Reading a C-type lectin domain surface through nanobody mutants

The most distinctive residue of this site is a phenylalanine on a helix of the target, a broad aromatic face that a binder can cover with side chains of its own. The target is a C-type lectin domain-containing protein from calyptrate flies, and the binder is a nanobody. Everything below, structures and outcomes alike, is computed: each answer condenses how a structure prediction model sees the interface, and none is a laboratory measurement. Residues are numbered sequentially along each chain shown.

Target sequence: MAGSLFNFKWVVILLAIIKVTKGTPHDKWQKVDEAGKIFIEQEQKFTWFEANNECAVRNMTLIAVDTFEKNQVIDSLLRKKFHVSPNLWIGGSDLDQEGKFIWTSTGKMFDFTNWQHQQPDNSKNEGHCVHYRINSDFEWNNAPCWRKMGFICEEN
Starting nanobody: QVQLVESGGGLVQAGGSLRLSCAASGFWSNIKFLHWYRQAPGKEREWVAAIVGRSGSTHYADSVKGRFTISRDNAKNTVYLQMNSLKPEDTAVYYCNVLYRIPGRGLKNYWGQGTQVTVSA

Predicted starting complex, target first:
Amino acid sequence: MAGSLFNFKWVVILLAIIKVTKGTPHDKWQKVDEAGKIFIEQEQKFTWFEANNECAVRNMTLIAVDTFEKNQVIDSLLRKKFHVSPNLWIGGSDLDQEGKFIWTSTGKMFDFTNWQHQQPDNSKNEGHCVHYRINSDFEWNNAPCWRKMGFICEEN
Amino acid sequence: QVQLVESGGGLVQAGGSLRLSCAASGFWSNIKFLHWYRQAPGKEREWVAAIVGRSGSTHYADSVKGRFTISRDNAKNTVYLQMNSLKPEDTAVYYCNVLYRIPGRGLKNYWGQGTQVTVSA
Repeated sequence: MAGSLFNFKWVVILLAIIKVTKGTPHDKWQKVDEAGKIFIEQEQKFTWFEANNECAVRNMTLIAVDTFEKNQVIDSLLRKKFHVSPNLWIGGSDLDQEGKFIWTSTGKMFDFTNWQHQQPDNSKNEGHCVHYRINSDFEWNNAPCWRKMGFICEEN
Repeated sequence: QVQLVESGGGLVQAGGSLRLSCAASGFWSNIKFLHWYRQAPGKEREWVAAIVGRSGSTHYADSVKGRFTISRDNAKNTVYLQMNSLKPEDTAVYYCNVLYRIPGRGLKNYWGQGTQVTVSA
């Protein structure tokens, strides 16, 4: 009675392969081993506060790009998806205390950073929220939180 | 568990004022952001205003700056939206929303049931 368990193994492998080769609906979902599941909204329709809630509705949070290794993974993903860096909110702000940037998800102060050259240079109390900056080679800037951008969520 | 109850909605003529209230029960000190959102008929829900839980700073959508004021009373666990110089375009269901940190679980949002604001010409 040989062979019946062999077919079950191949069915499981095929389902896994199909899952990996088919994108999530709307190409907004990505699975990345080091960063977990990622959701990217490129439409420039969301304030930083709205982006937080969009992530929370999906049981996710705005991404914390808090290590060099995580940055490498996210940078590679973004360069494959976008030819030019778009404006995308991420989970950093100094809203809790001016001048002290933290990741909202962990509450930890920034250690690793990927600021665009001369950033953050906040000349006023306007740039409290962190985003990937359009046309910046996928680097960060700080901007007023009411601006409309896309966003990146990571799973909790 | 946080529960939110909005009140203060109603019918008002253009140029008038209303004050919305949102009473919260549960752990008030763990709230990261307190928000007002609104949803007009046939439109998506949109952000109106926020208070940052720790710093108390306030932030507004461009469409309401100078007309609306968000505030809170920590003793009553209540957030307010004072709406002045109301326009017909402000007609919507207004929702209270909090973004709440759950230790070990990340951030969760909670919504009230909403209160109707109708601004007549």

The phenylalanine is Phe49 of the target. In the starting model, the binder's Phe33, His35, Trp47, Ala50 and His59 all pack against it. To one side, binder Val52 touches target Leu95, while Lys32, Arg54 and Ser55 meet target Asp96. To the other, CDR3 runs along target Asn52 and Asn53 and reaches the loop at Thr104 to Thr106. Each mutant below is compared with the best design so far, which at first is the starting nanobody.

Give me a call on Leu99→Asn/Arg101→Lys/Leu107→Tyr, three mutations in CDR3: keep, cut, or indifferent?
Prediction: Cut; binding worsens, by a large margin. Before the change, Leu99 packs on target Asn52, the Arg101 side chain hydrogen-bonds to the backbone of Thr104 and Ser105, and Leu107 packs on Thr104. Afterward the model finds no placement it trusts. Losing two nonpolar leucines may contribute, but the three mutations can't be separated. The starting nanobody remains the best design so far.

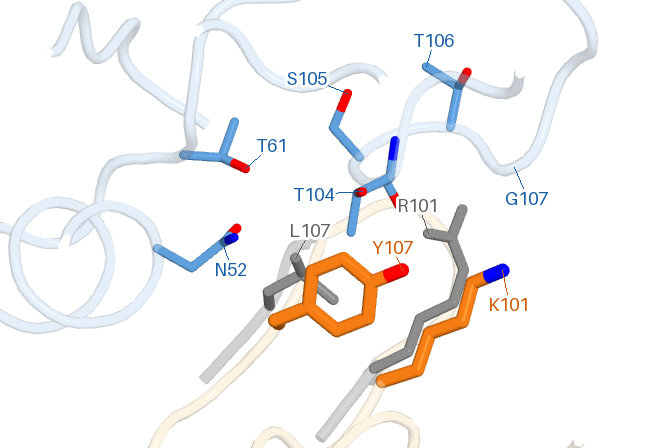
Arg101→Lys and Leu107→Tyr, with the old side chains in gray, the new ones in orange and target residues Asn52, Thr61, Thr104, Ser105, Thr106 and Gly107 in blue. Each close-up shows one of several predicted models, with close polar atoms joined by dashes; the text follows the consensus of the predictions, so the two can differ.

Is the Ser55→Arg/Leu99→Val/Gly106→Arg variant, with one mutation in CDR2 and two in CDR3, worse at binding the target than the best design so far?
Prediction: Yes, it is much worse. Ser55 had hydrogen-bonded through its side chain to the backbone of target Leu95 and touched Asp96; Leu99 had packed on Asn52; Gly106 had only grazed Asn156. No dependable pose survives. Two large, charged arginines replacing very small residues could be hard to fit, though the blame can't be assigned. The starting nanobody still stands.

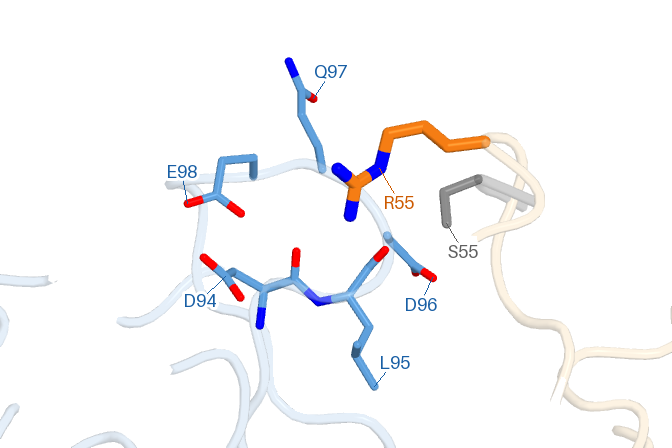
Ser55→Arg, laid onto the earlier design's pose, with target residues Asp94, Leu95, Asp96, Gln97 and Glu98.

How would Asn109→Ala, near the end of CDR3, change the interaction with the target?
Prediction: It would strengthen it, by a large margin. Asn109 had hydrogen-bonded to both the side chain and the backbone of target Asn53 and packed on Ala56. Ala109 makes only slight contact with Asn53, Ala56 and Val57, and Phe33 trades target Leu95 for Thr104. The contact list, shorter here, doesn't explain the gain; perhaps a small nonpolar residue simply fits this spot more easily. Ala109 is carried forward in the new best design so far.

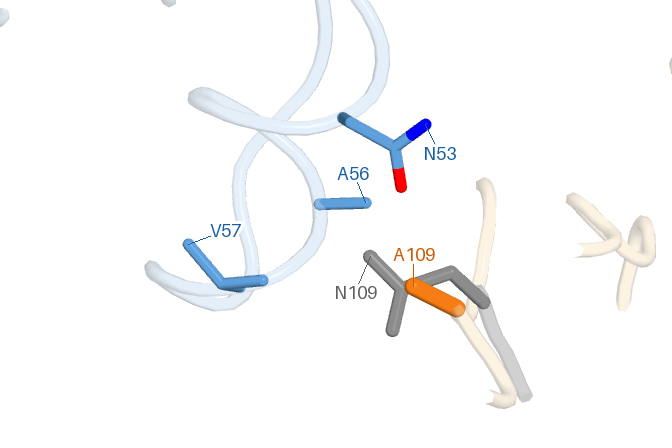
Asn109→Ala, with target residues Asn53, Ala56 and Val57.

Should Val52→Ser, in CDR2, be considered a gain-of-binding variant?
Prediction: No, it loses binding, and heavily. Val52 packs on target Leu95; with Ser52 the model no longer commits to a pose. Serine is smaller and polar, so it probably offers Leu95 a poorer nonpolar partner. This mutation acts alone, so the loss belongs to it. The Ala109 design stays in front.

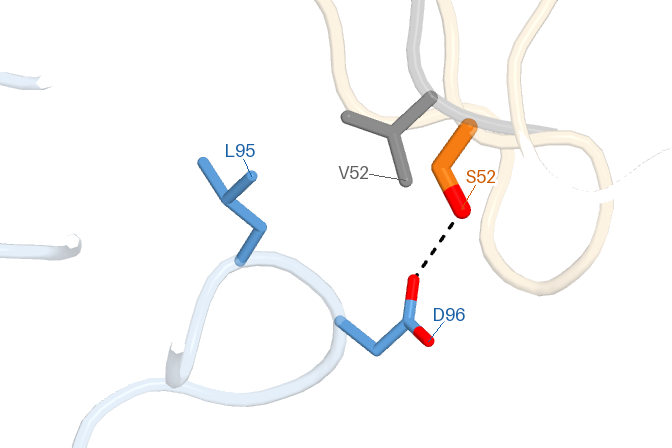
Val52→Ser, with target residues Leu95 and Asp96.

Should I expect Ser55→Val, also in CDR2, to leave binding to the target intact, or change it?
Prediction: Change it, for the worse. Val55 still packs on target Asp96, but the hydrogen bond from the Ser55 side chain to the backbone of Leu95 is gone, and neighboring Arg54 loses its contact with Asp96. Valine's side chain can't form hydrogen bonds, which likely accounts for part of the drop. Ser55 is kept.

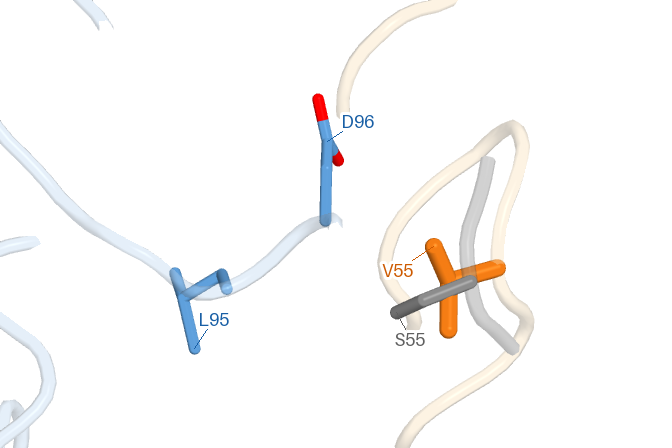
Ser55→Val, with target residues Leu95 and Asp96.

Imagine a version of this binder that differs from the best design so far only by Arg105→Lys, in CDR3. How would its affinity for the target compare?
Prediction: Comparable affinity, roughly unchanged. The backbone of Arg105 hydrogen-bonds to target Asn156; Lys105 only skims that residue, while binder Trp111 picks up packing on Asn53. Both side chains are long and positively charged, so a small effect is plausible. Arg105 stays.

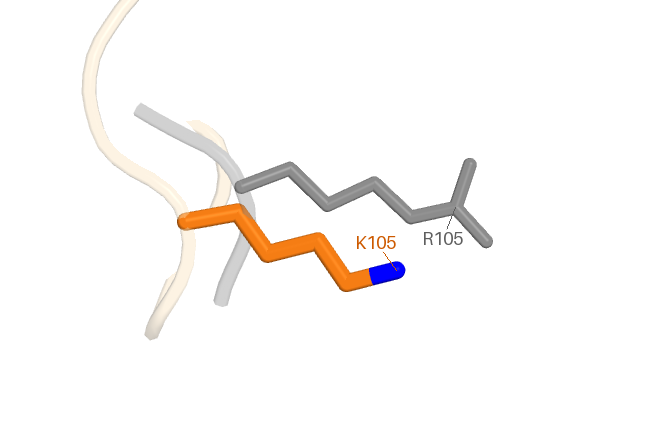
Arg105→Lys, with no target residue close enough to be drawn.

Give me a call on Leu99→Arg, in CDR3: keep, cut, or indifferent?
Prediction: Cut; binding worsens, by a large margin. In the best design so far, Leu99 packs on target Asn52 and Asn53. With Arg99 the model can't settle on a bound arrangement. A longer, charged side chain probably doesn't fit where a compact nonpolar one did. Here position 99 is tested by itself, so the loss is its own. Leu99 stays.

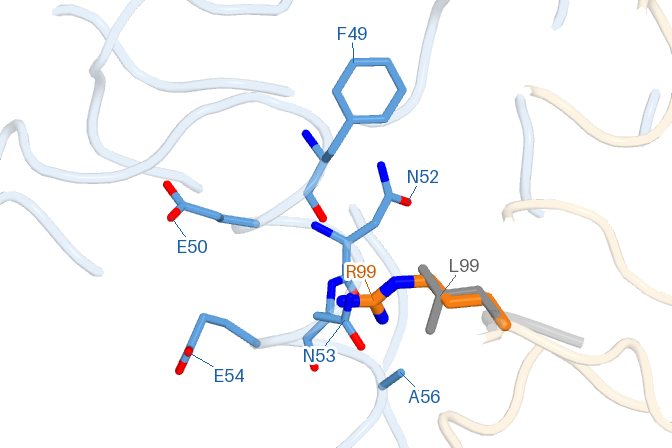
Leu99→Arg, laid onto the earlier design's pose, with target residues Phe49, Glu50, Asn52, Asn53, Glu54 and Ala56.

Is the Ala50→Leu/Val52→Phe/Arg101→Met variant, with two mutations in CDR2 and one in CDR3, worse at binding the target than the best design so far?
Prediction: Yes, it is much worse. Ala50 had packed on target Phe49, Val52 on Leu95, and the Arg101 side chain had hydrogen-bonded to the backbone of Thr106. The model offers no credible pose for the mutant. Added bulk in CDR2 may crowd the contact, but methionine also removes a hydrogen-bonding group, and the two effects are not separated. The Ala109 design holds.

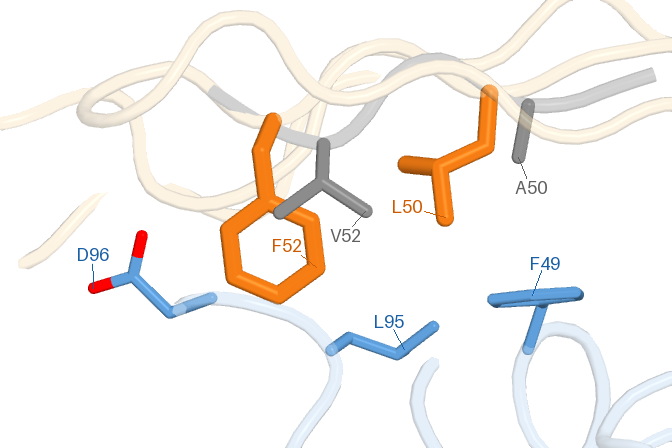
Val52→Phe and Ala50→Leu, with target residues Phe49, Leu95 and Asp96.

How would Val52→Pro/Ser55→Leu/Leu99→Phe, spanning CDR2 and CDR3, change the interaction with the target?
Prediction: It would weaken it, severely. The mutations replace Val52 on target Leu95, Ser55 with its hydrogen bond to the Leu95 backbone, and Leu99 on Asn52 and Asn53. No trustworthy pose results. Leucine can't supply the serine's hydrogen bond, one likely factor among several. Nothing is carried forward.

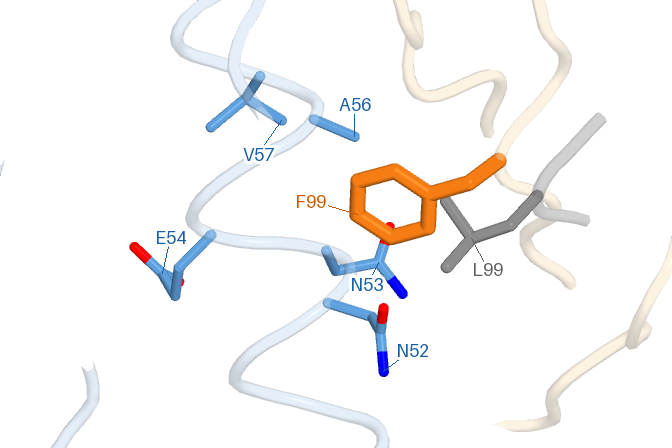
Leu99→Phe, laid onto the earlier design's pose, with target residues Asn52, Asn53, Glu54, Ala56 and Val57.

Should Phe33→Ile/Val52→Asn/His59→Phe, with one mutation in CDR1 and two in CDR2, be considered a gain-of-binding variant?
Prediction: No, it loses binding, by a wide margin. Phe33 had packed on target Trp48, Phe49 and Thr104, Val52 on Leu95, and His59 on Phe49 and Leu95. Their replacements yield no firm pose. A polar asparagine facing Leu95 is a plausible weak point, but the other two mutations may matter as well. The Ala109 design remains the reference.

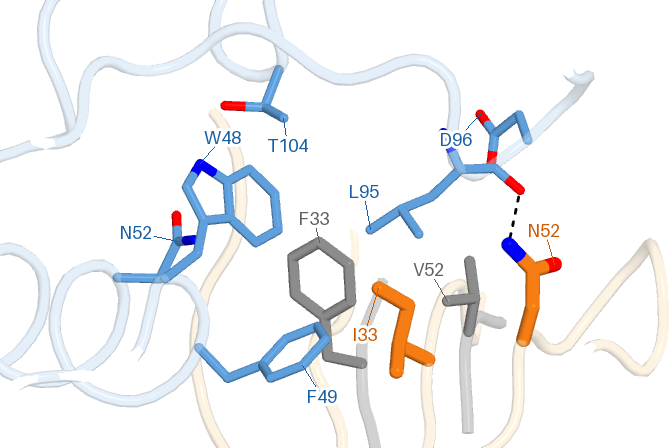
Phe33→Ile and Val52→Asn, with target residues Trp48, Phe49, Asn52, Leu95, Asp96 and Thr104.

Should I expect His35→Leu, in CDR1, to leave binding to the target intact, or change it?
Prediction: Change it, for the better. His35 packs on target Phe49 and hydrogen-bonds to Asn53. Leu35 gives up that hydrogen bond but keeps Phe49, while Phe33 moves from Thr104 back to Leu95 and Trp111 gains packing on Asn53. A nonpolar side chain probably suits the aromatic surface better. The best design so far now carries Leu35 and Ala109.

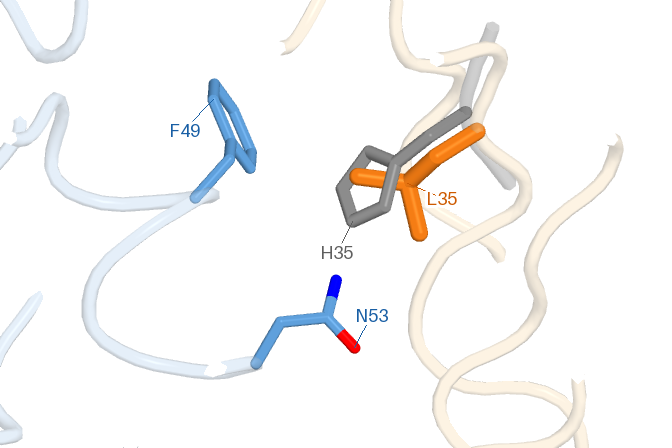
His35→Leu, with target residues Phe49 and Asn53.

Imagine a version of this binder that differs from the best design so far only by Lys32→Arg/Asn97→Ser/Ala109→Arg, in CDR1 and CDR3. How would its affinity for the target compare?
Prediction: Much lower affinity than the reference. Lys32 had formed a salt bridge with target Asp96, Asn97 a hydrogen bond with Asn53, and Ala109 only light contact with Asn53 and Ala56. The mutant has no pose the model stands behind. Lys32→Arg preserves the charge, so the bulky Arg109 looks a likelier problem, though this isn't isolated. Leu35 and Ala109 remain.

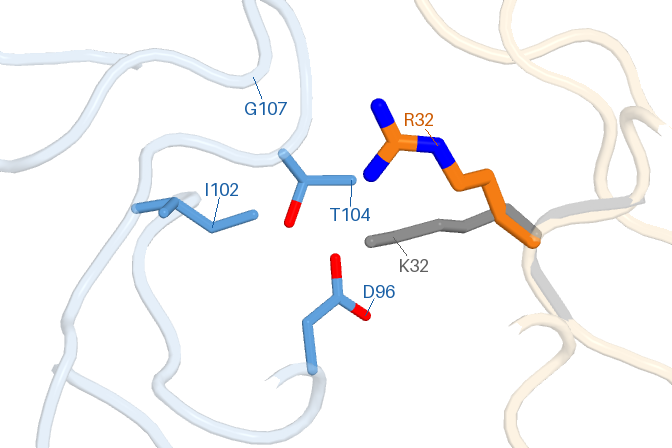
Lys32→Arg, laid onto the earlier design's pose, with target residues Asp96, Ile102, Thr104 and Gly107.

Give me a call on Ala50→Phe/His59→Trp/Leu99→Asn, with two mutations in CDR2 and one in CDR3: keep, cut, or indifferent?
Prediction: Cut; binding worsens, by a large margin. Ala50 and His59 had both packed on target Phe49, His59 also on Leu95, and Leu99 on Asn52 and Asn53. The model can't place the mutant with any assurance. Two larger aromatics may overfill the space near Phe49, but the loss of Leu99 could equally be responsible. The reference is unchanged.

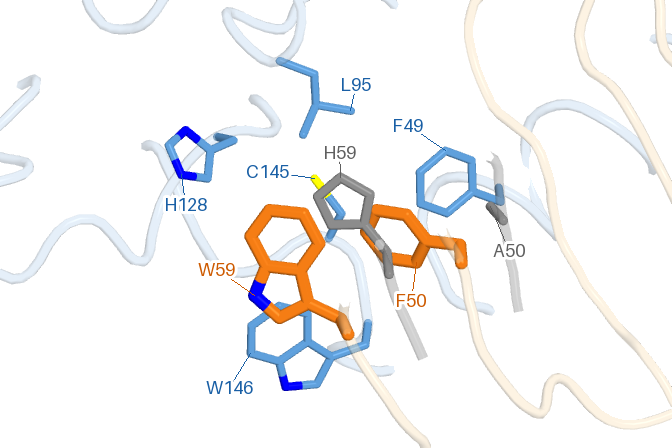
His59→Trp and Ala50→Phe, with target residues Phe49, Leu95, His128, Cys145 and Trp146.

Is the Arg105→Glu variant, in CDR3, worse at binding the target than the best design so far?
Prediction: No, it is equivalent. Arg105 only brushes target Asn156, whereas the backbone of Glu105 hydrogen-bonds to it. Against that, Arg101 loses its hydrogen bond to the Thr106 backbone and Trp111 its packing on Asn53. Even reversing the charge matters little, which suggests that this side chain does little at the interface. Arg105 stays in the reference.

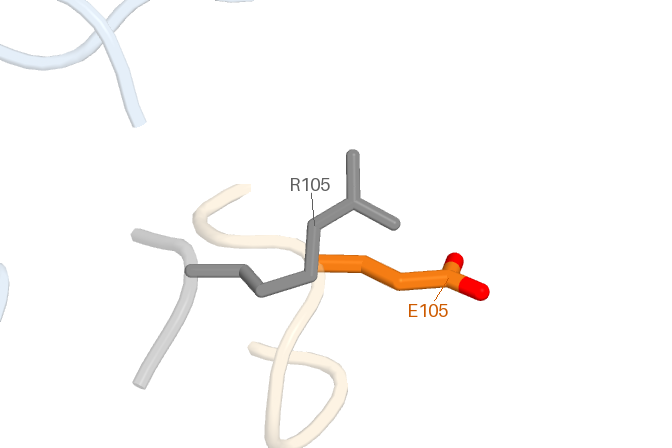
Arg105→Glu, with no target residue close enough to be drawn.

How would Lys32→Val/Arg54→Lys/Arg105→Glu, in CDR1, CDR2 and CDR3, change the interaction with the target?
Prediction: It would strengthen it. Val32 gives up the salt bridge with target Asp96 and just reaches Thr104; Lys54 still packs on Asp96; the Glu105 backbone hydrogen-bonds to Asn156. Arg101 now packs on Ser105 and Thr106 but loses its hydrogen bond to the Thr106 backbone. Since Arg105→Glu alone was neutral, the gain probably needs Val32, Lys54 or the combination; the contacts don't say which. All three mutations are carried forward.

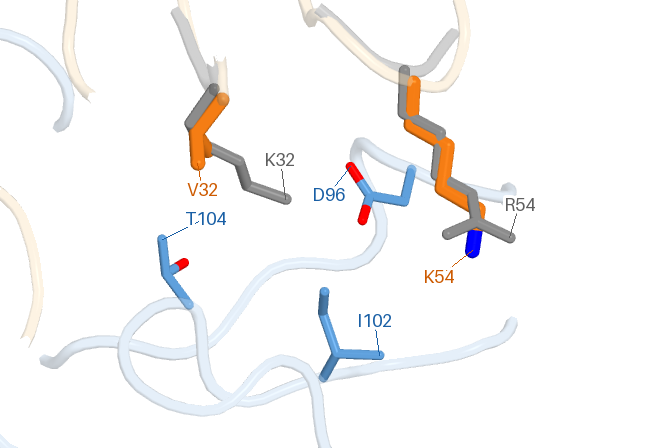
Lys32→Val and Arg54→Lys, with target residues Asp96, Ile102 and Thr104.

That mutant is the best design overall, predicted to bind far better than the starting nanobody. It carries Val32, Leu35, Lys54, Glu105 and Ala109, and its modelled interface is confident.

Final design: QVQLVESGGGLVQAGGSLRLSCAASGFWSNIVFLLWYRQAPGKEREWVAAIVGKSGSTHYADSVKGRFTISRDNAKNTVYLQMNSLKPEDTAVYYCNVLYRIPGEGLKAYWGQGTQVTVSA

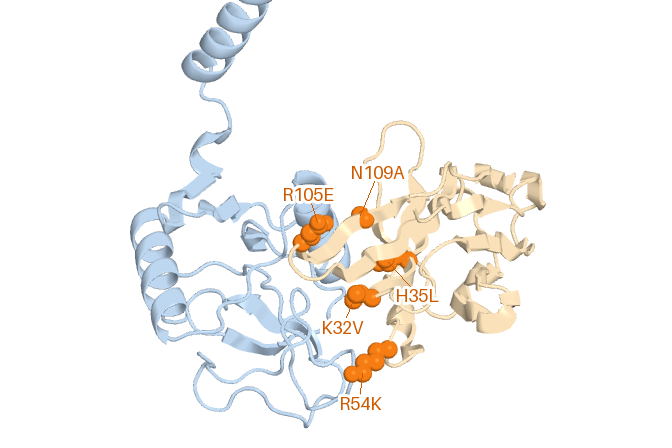
The whole final complex, with the target in pale blue, the binder in pale orange and the side chains that differ from the start as orange spheres.

What does this target want from a binder? The predictions favor a nonpolar patch over target Phe49 and Leu95. Leu35 serves it better than histidine, and Val52 should stay: serine alone is heavily penalized, and phenylalanine, proline and asparagine appear only in failed combinations. Phe33, Ala50 and His59 also line this patch; their replacements failed only in company, so keeping them is the cautious choice.

Beside the patch, position 55 needs a small side chain that can hydrogen-bond to the Leu95 backbone. Serine does this; valine alone costs binding, and arginine and leucine fell within groups. Near Asp96, Lys54 works in the final combination, and the Lys32 salt bridge proves dispensable there.

Along target Asn52 and Asn53, Leu99 is the CDR3 residue to protect. Arginine alone is ruinous in the predictions, and asparagine, valine and phenylalanine never appear in a successful mutant. Position 109 favors small alanine over asparagine, and arginine there failed as part of a group. Arg101 is best kept for its contacts with the Thr104 to Thr106 loop, although its replacements were never tested alone. Position 105 is permissive, accepting arginine, lysine or glutamate.

Above all, the predictions warn against putting polar or charged groups where Val52 and Leu99 sit, and against assuming that more hydrogen bonds mean a better binder: Asn109→Ala and His35→Leu each gave some up and were still predicted to improve binding.